Side-chain swaps in a nanobody directed at acyl carrier protein AcpXL

The starting design was a 115-residue nanobody (VHH) that sat against a largely helical face of AcpXL, an acyl carrier protein from Pseudomonadota, mainly through its CDR2 and CDR3 loops. All structures, gains and losses described here were computed rather than measured.

Target sequence: MSTTFDKVAKIIADTSEIDIDTITPESHTIDDLGIDSLDFLDIVFAIDKEFGIKVPLEKWTQEVNDGKASTDDYFVMKNLCAKIDALVAAKTA

Starting design: QLQLVESGGGLVQAGGSMRLSCAASRNIRAYVMGWHRQAPGKQRELVAKIVGGFITYADSVKGRFTISRDNTKNTVYLQMNSLKVEDTAVYYCAASRNFFKFSYWGQGTQVTVSS

Numbering runs sequentially along each chain, not by an antibody scheme. In CDR3, Phe99 lay against target Ser37, Phe40, Leu41 and Leu57, Phe100 covered target Ile30, Thr61, Val64, Thr71 and Phe75, and the Arg97 backbone hydrogen-bonded to target Ser37. In CDR2, Val51 and Phe54 met target Leu41, while framework Lys62 formed a salt bridge with target Glu58. Each step altered the reference, the best binder so far, and was compared with it.

With R29Y/G52A/F100P, the binder was predicted to hold the target less firmly. Arg29 and Gly52 had only grazed target Leu38, whereas Phe100 had covered a broad, mostly nonpolar patch. Proline probably could not fill that space, although the variant could not be placed reliably.

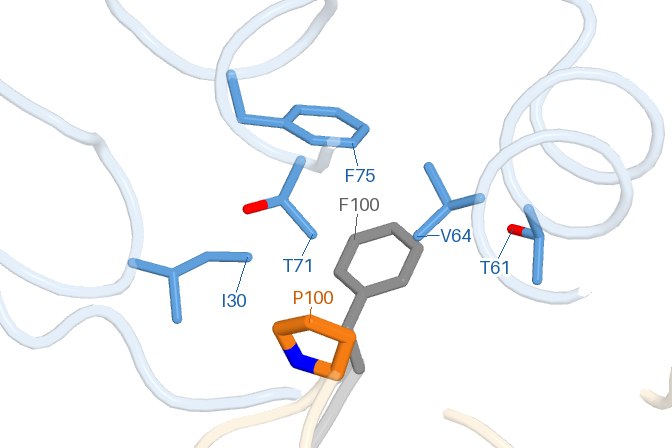
F100P laid onto the earlier pose, with the old side chain gray, the new one orange, and target Ile30, Val64 and Phe75 blue. Throughout, dashed lines are the polar contacts of just the one model drawn; the description keeps to bonds found in a majority of the models.

The computed consequence of R29M/R97Q/F99L for complex formation was a loss. Arg97 and Phe99 had both bonded to target Ser37 through backbone atoms, which the swaps retained. Without a dependable pose, the cause remained unclear.

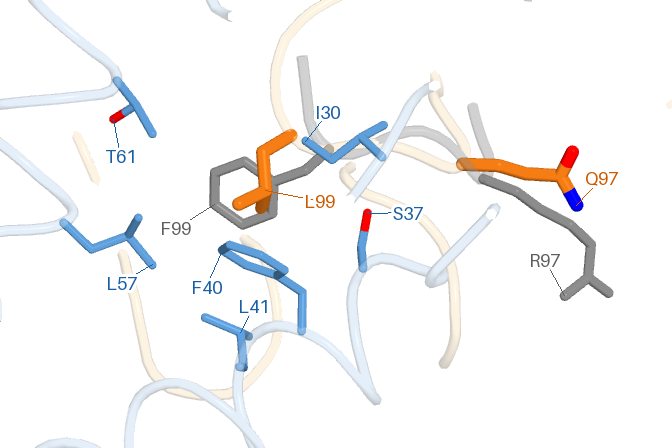
F99L and R97Q with target Ser37, Phe40 and Leu41.

R29E/G52R/F54L/F99L produced weaker predicted binding. Both binder rings beside target Leu41 and Leu57 were removed together, which may have thinned the packing, but no trustworthy model emerged. The starting design remained the reference.

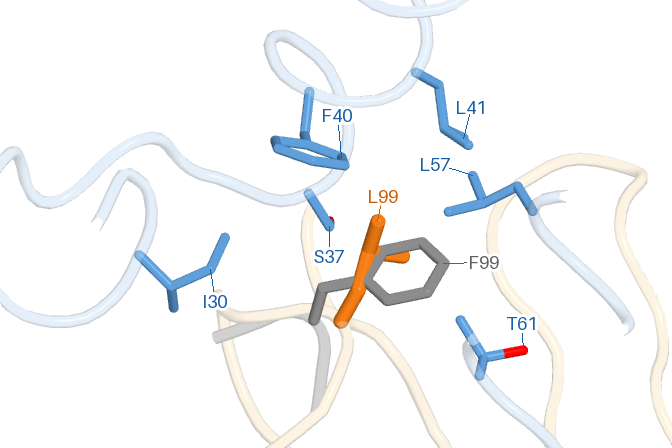
F99L with target Phe40, Leu41 and Leu57.

Under V32D/G52R/T56V, predicted affinity rose sharply. Marginal contacts became definite ones: Asp32 hydrogen-bonded to target Ser37, Arg52 lay along target Leu38 and formed a salt bridge with Asp42, and Val56 rested on target Glu58 and Thr61. Binder Asp59 also gained a hydrogen bond to target Gln62, while Val51 left target Ser37. Pairing a carboxylate with a hydroxyl and a long cation with an acid plausibly helped, though no swap was isolated. All three were carried forward.

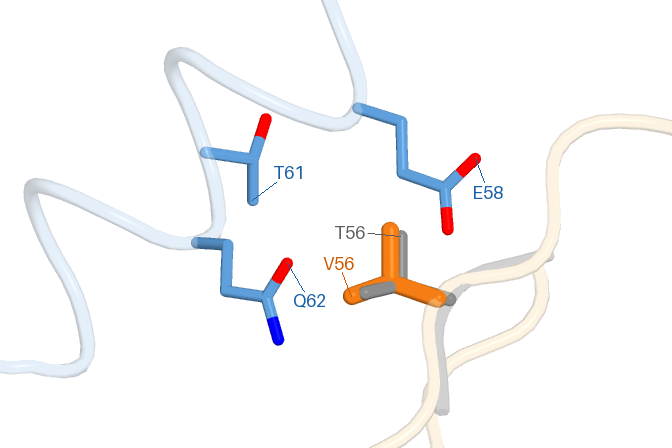
T56V with target Glu58, Thr61 and Gln62.

In brief, the prediction for R52N/V56G/Y57F/F99Y was much worse, and no reliable pose was found. Short, neutral asparagine could not reproduce the salt bridge to target Asp42, and glycine offered no side chain to target Glu58 and Thr61. Either might have mattered, as might the hydroxyl added near target Phe40 and Leu41.

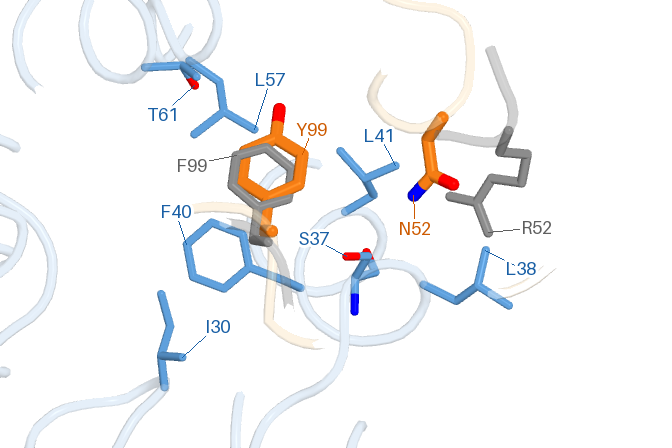
F99Y and R52N with target Ser37, Leu38, Phe40 and Leu41.

Relative to the reference, S96G/F99L made the modelled interaction stronger. Leu99 kept the backbone hydrogen bond to target Ser37 and the contact with Thr61, but exchanged target Phe40, Leu41 and Leu57 for Ile30 and Phe75. Binder Val51 regained target Ser37. Position 96 made no lasting contact either way, though glycine may have let the loop settle. Both swaps were kept, even though F99L had appeared in two earlier losing combinations.

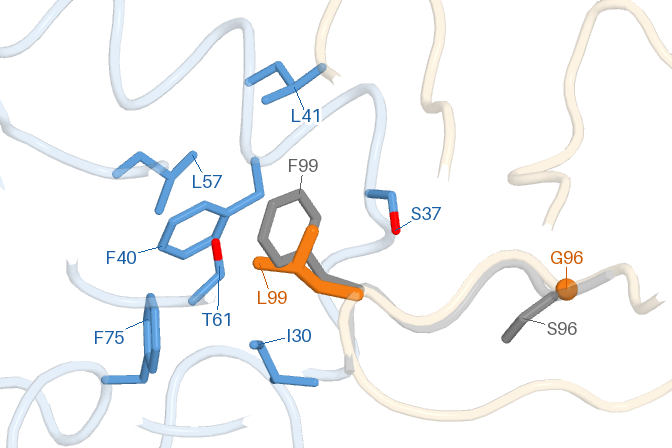
F99L and S96G with target Ile30, Ser37, Thr61 and Phe75.

With A30Y/F54Y/N98Y/F100V, the binder was expected to hold the target far less firmly. Its placement was uncertain, but valine probably underfilled the patch around target Val64 and Phe75, while tyrosines may have crowded binder positions 30 and 98, which had only brushed the target.

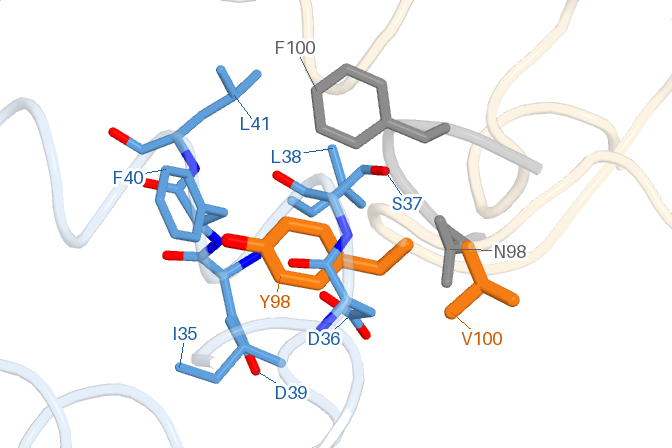
F100V and N98Y laid onto the earlier pose, with target Asp36, Ser37, Leu38 and Phe40.

For R52N/F54Q, the computed consequence was a large loss, with no credible pose. The swaps removed the charge paired with target Asp42 and the ring lying on target Leu41 and Leu57. Neutral amides were presumably poor substitutes in one or both roles.

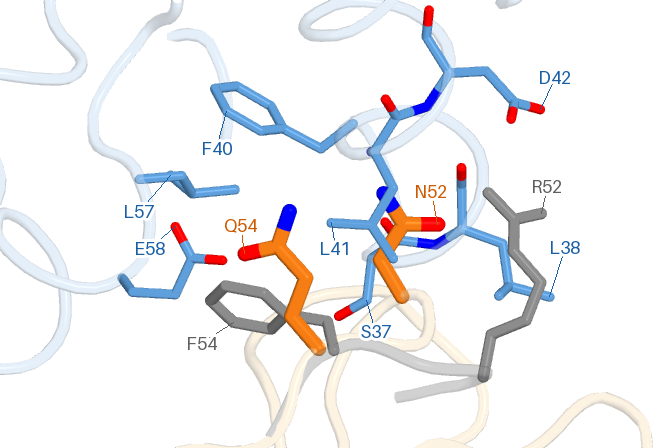
F54Q and R52N laid onto the earlier pose, with target Leu41, Asp42 and Leu57.

V51W/F54H/A58H/F100I produced much weaker predicted binding. The complex could not be modelled with confidence. Tryptophan may have been too large for the space beside target Ser37 and Leu41, and both interface phenylalanines of the binder were replaced at once.

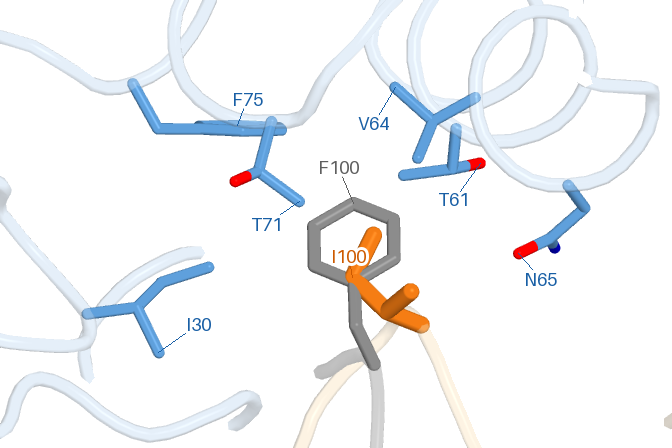
F100I with target Ile30, Val64, Thr71 and Phe75.

Under G53D/N98G/K101S/S103D, predicted affinity went up. Whereas Asn98 had only skimmed target Ile30 and Ser37, the Gly98 backbone hydrogen-bonded to Ser37, perhaps because glycine permits a tighter turn. The other swapped positions made no persistent contact. Elsewhere, binder Val51 reached target Leu38, Arg52 reached target Leu41, and Asp59 no longer sat close to the like charge of target Asp66. All four swaps entered the reference.

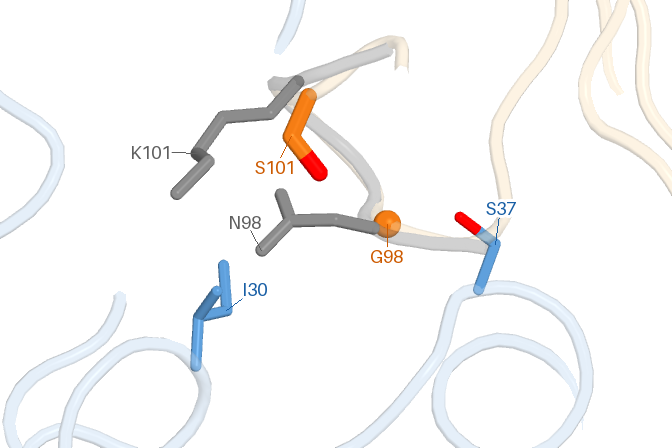
N98G and K101S with target Ile30 and Ser37.

The computed verdict on D32V/F54L/S101T was much worse. Val32 could not keep the hydrogen bond to target Ser37, and binder Gly98 and Val51 lost their hold on that serine too. Leu54 still met target Leu41, Leu57 and Glu58, so the loss of Asp32 seemed the likelier cause.

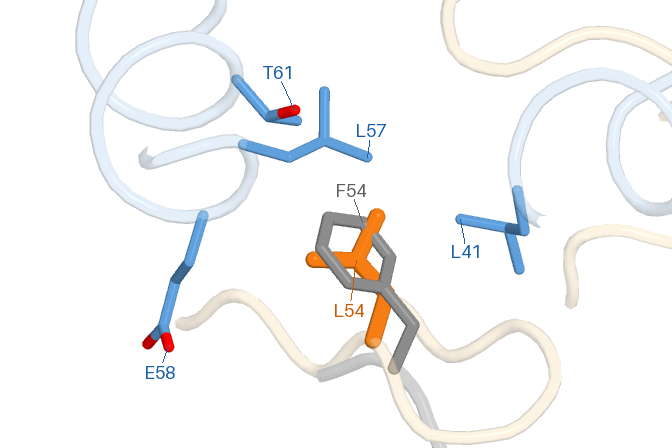
F54L with target Leu41, Leu57 and Glu58.

Compared with the reference, F54I/V56H/A58V made the predicted interaction far weaker and left the pose unresolved. Phe54 and Val56 had lain along the target helix from Leu57 to Gln62, and a branched isoleucine or a larger, more polar histidine may have fitted it poorly.

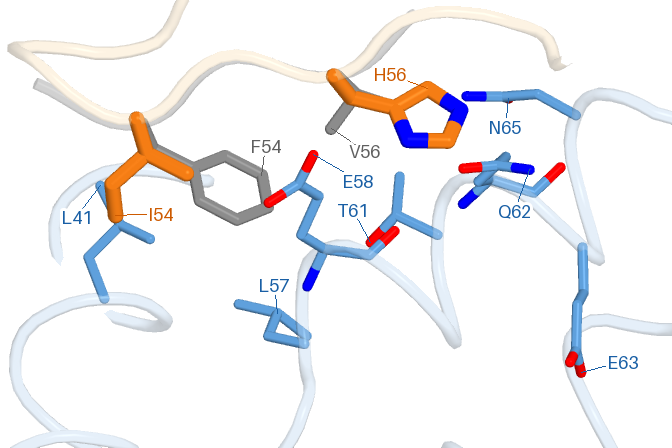
F54I and V56H laid onto the earlier pose, with target Leu57, Glu58, Thr61 and Gln62.

With A30N/D32N/K49D/L99N, the binder was predicted to grip the target much less firmly. No convincing pose resulted. Asn99 put a polar amide where leucine had met target Ile30 and Phe75, and the swaps at binder positions 32 and 49 rearranged the charges near target Ser37; both changes were plausible costs.

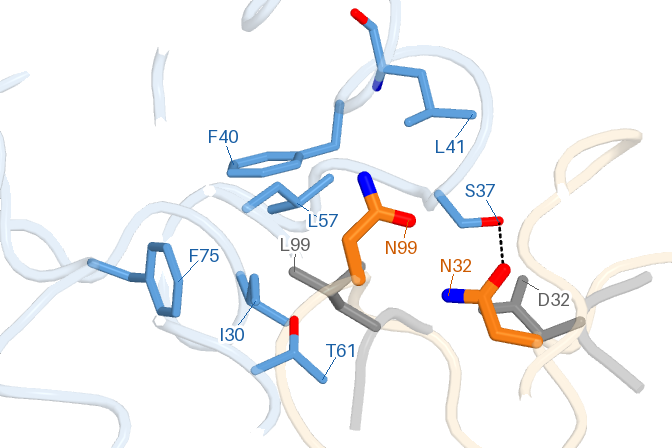
L99N and D32N with target Ile30, Ser37 and Phe75.

The effect of A30S/D32L on modelled complex formation was a large loss. Ser30, like alanine, made only glancing contact. Leu32 gave up the hydrogen bond to target Ser37, and the backbone bonds from binder Gly98 and Leu99 to that residue also vanished. This suggested that Asp32 helped organize a wider polar network.

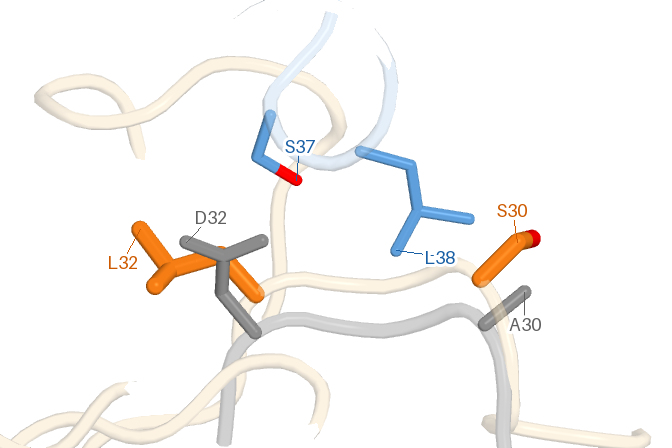
A30S and D32L with target Ser37 and Leu38.

D32L/G98R/F100V yielded far weaker computed binding. Binder positions 32 and 98 both lost their hydrogen bonds to target Ser37, with Arg98 leaning on target Ile30 instead. Val100 retained target Ile30, Thr61 and Thr71 but fell short of Val64, Asn65 and Phe75. A new backbone bond from binder Tyr57 to target Gln62 evidently did not compensate.

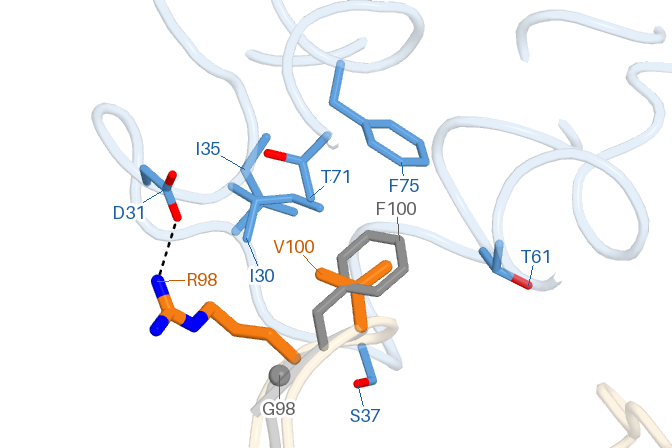
F100V and G98R with target Ile30, Ser37, Thr71 and Phe75.

Under V56H/A58Y, expected affinity fell steeply. Val56 had fitted against target Glu58, Thr61 and Gln62, and Ala58 had just reached target Asp66. Rings may have been too bulky there, although no reliable pose was available to show a clash.

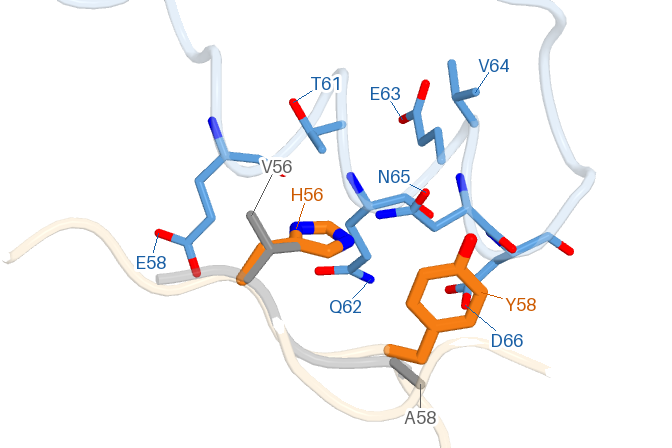
V56H and A58Y laid onto the earlier pose, with target Glu58, Thr61, Gln62 and Asp66.

In short, I55R/R97Y/L99F was predicted to be much worse. Tyr97 traded the backbone bonds with target Ser37 for hydrogen bonds to the target backbone at Ile35 and Asp36, and occupied target Ile30 and Phe75, where Leu99 had been. Phe99 met target Phe40 and Leu41, and Arg55 made no stable contact. The binder shifted, separating its Leu46 from target Asn65 and its Val51 from target Ser37 and Leu38, so the new contacts apparently came at the expense of the established fit.

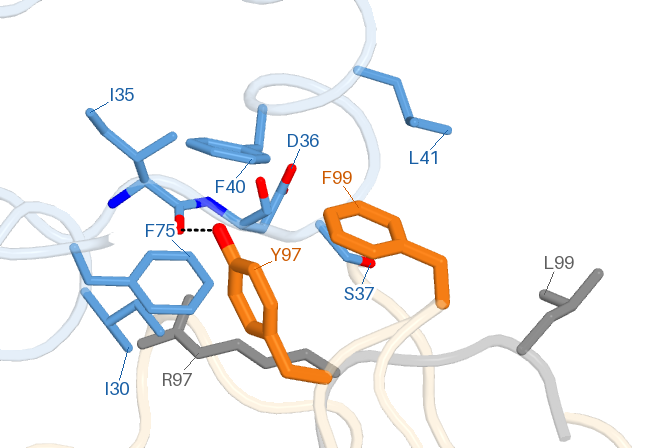
L99F and R97Y, with the old binder laid onto the new pose, beside target Ile30, Ser37, Phe40 and Phe75.

The best design overall carried V32D/G52R/G53D/T56V/S96G/N98G/F99L/K101S/S103D. It was predicted to bind far better than the starting design, and its interface was modelled with confidence.

Final design: QLQLVESGGGLVQAGGSMRLSCAASRNIRAYDMGWHRQAPGKQRELVAKIVRDFIVYADSVKGRFTISRDNTKNTVYLQMNSLKVEDTAVYYCAAGRGLFSFDYWGQGTQVTVSS

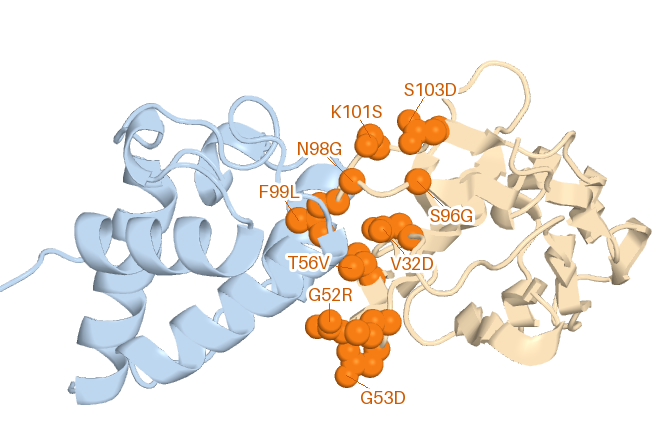
The whole final complex, with the target pale blue, the binder pale orange and side chains that differ from the start as orange spheres.

The predictions favored a binder that surrounded target Ser37 with hydrogen bonds, from Asp32 and from the backbone of Arg97, Gly98 and Leu99. Beside this polar center, they favored leucine at binder position 99 and a full phenyl ring at 100 over target Ile30 and Phe75. In CDR2, the preferred set was a long cation at 52 for target Asp42, phenylalanine at 54 for target Leu41 and Leu57, and compact valines at 51 and 56. Framework Leu46, Asp59 and Lys62 added contacts with target Asn65, Asp66 and Glu58, respectively.

The predictions disfavored combinations that put a nonpolar residue at binder position 32, asparagine at 52 or 99, or rings at 51, 56 or 58, as well as those that replaced Phe54 or Phe100. Because every step combined swaps, these preferences remained inferences: G52R and F99L each appeared in a losing combination before being retained in a winning one.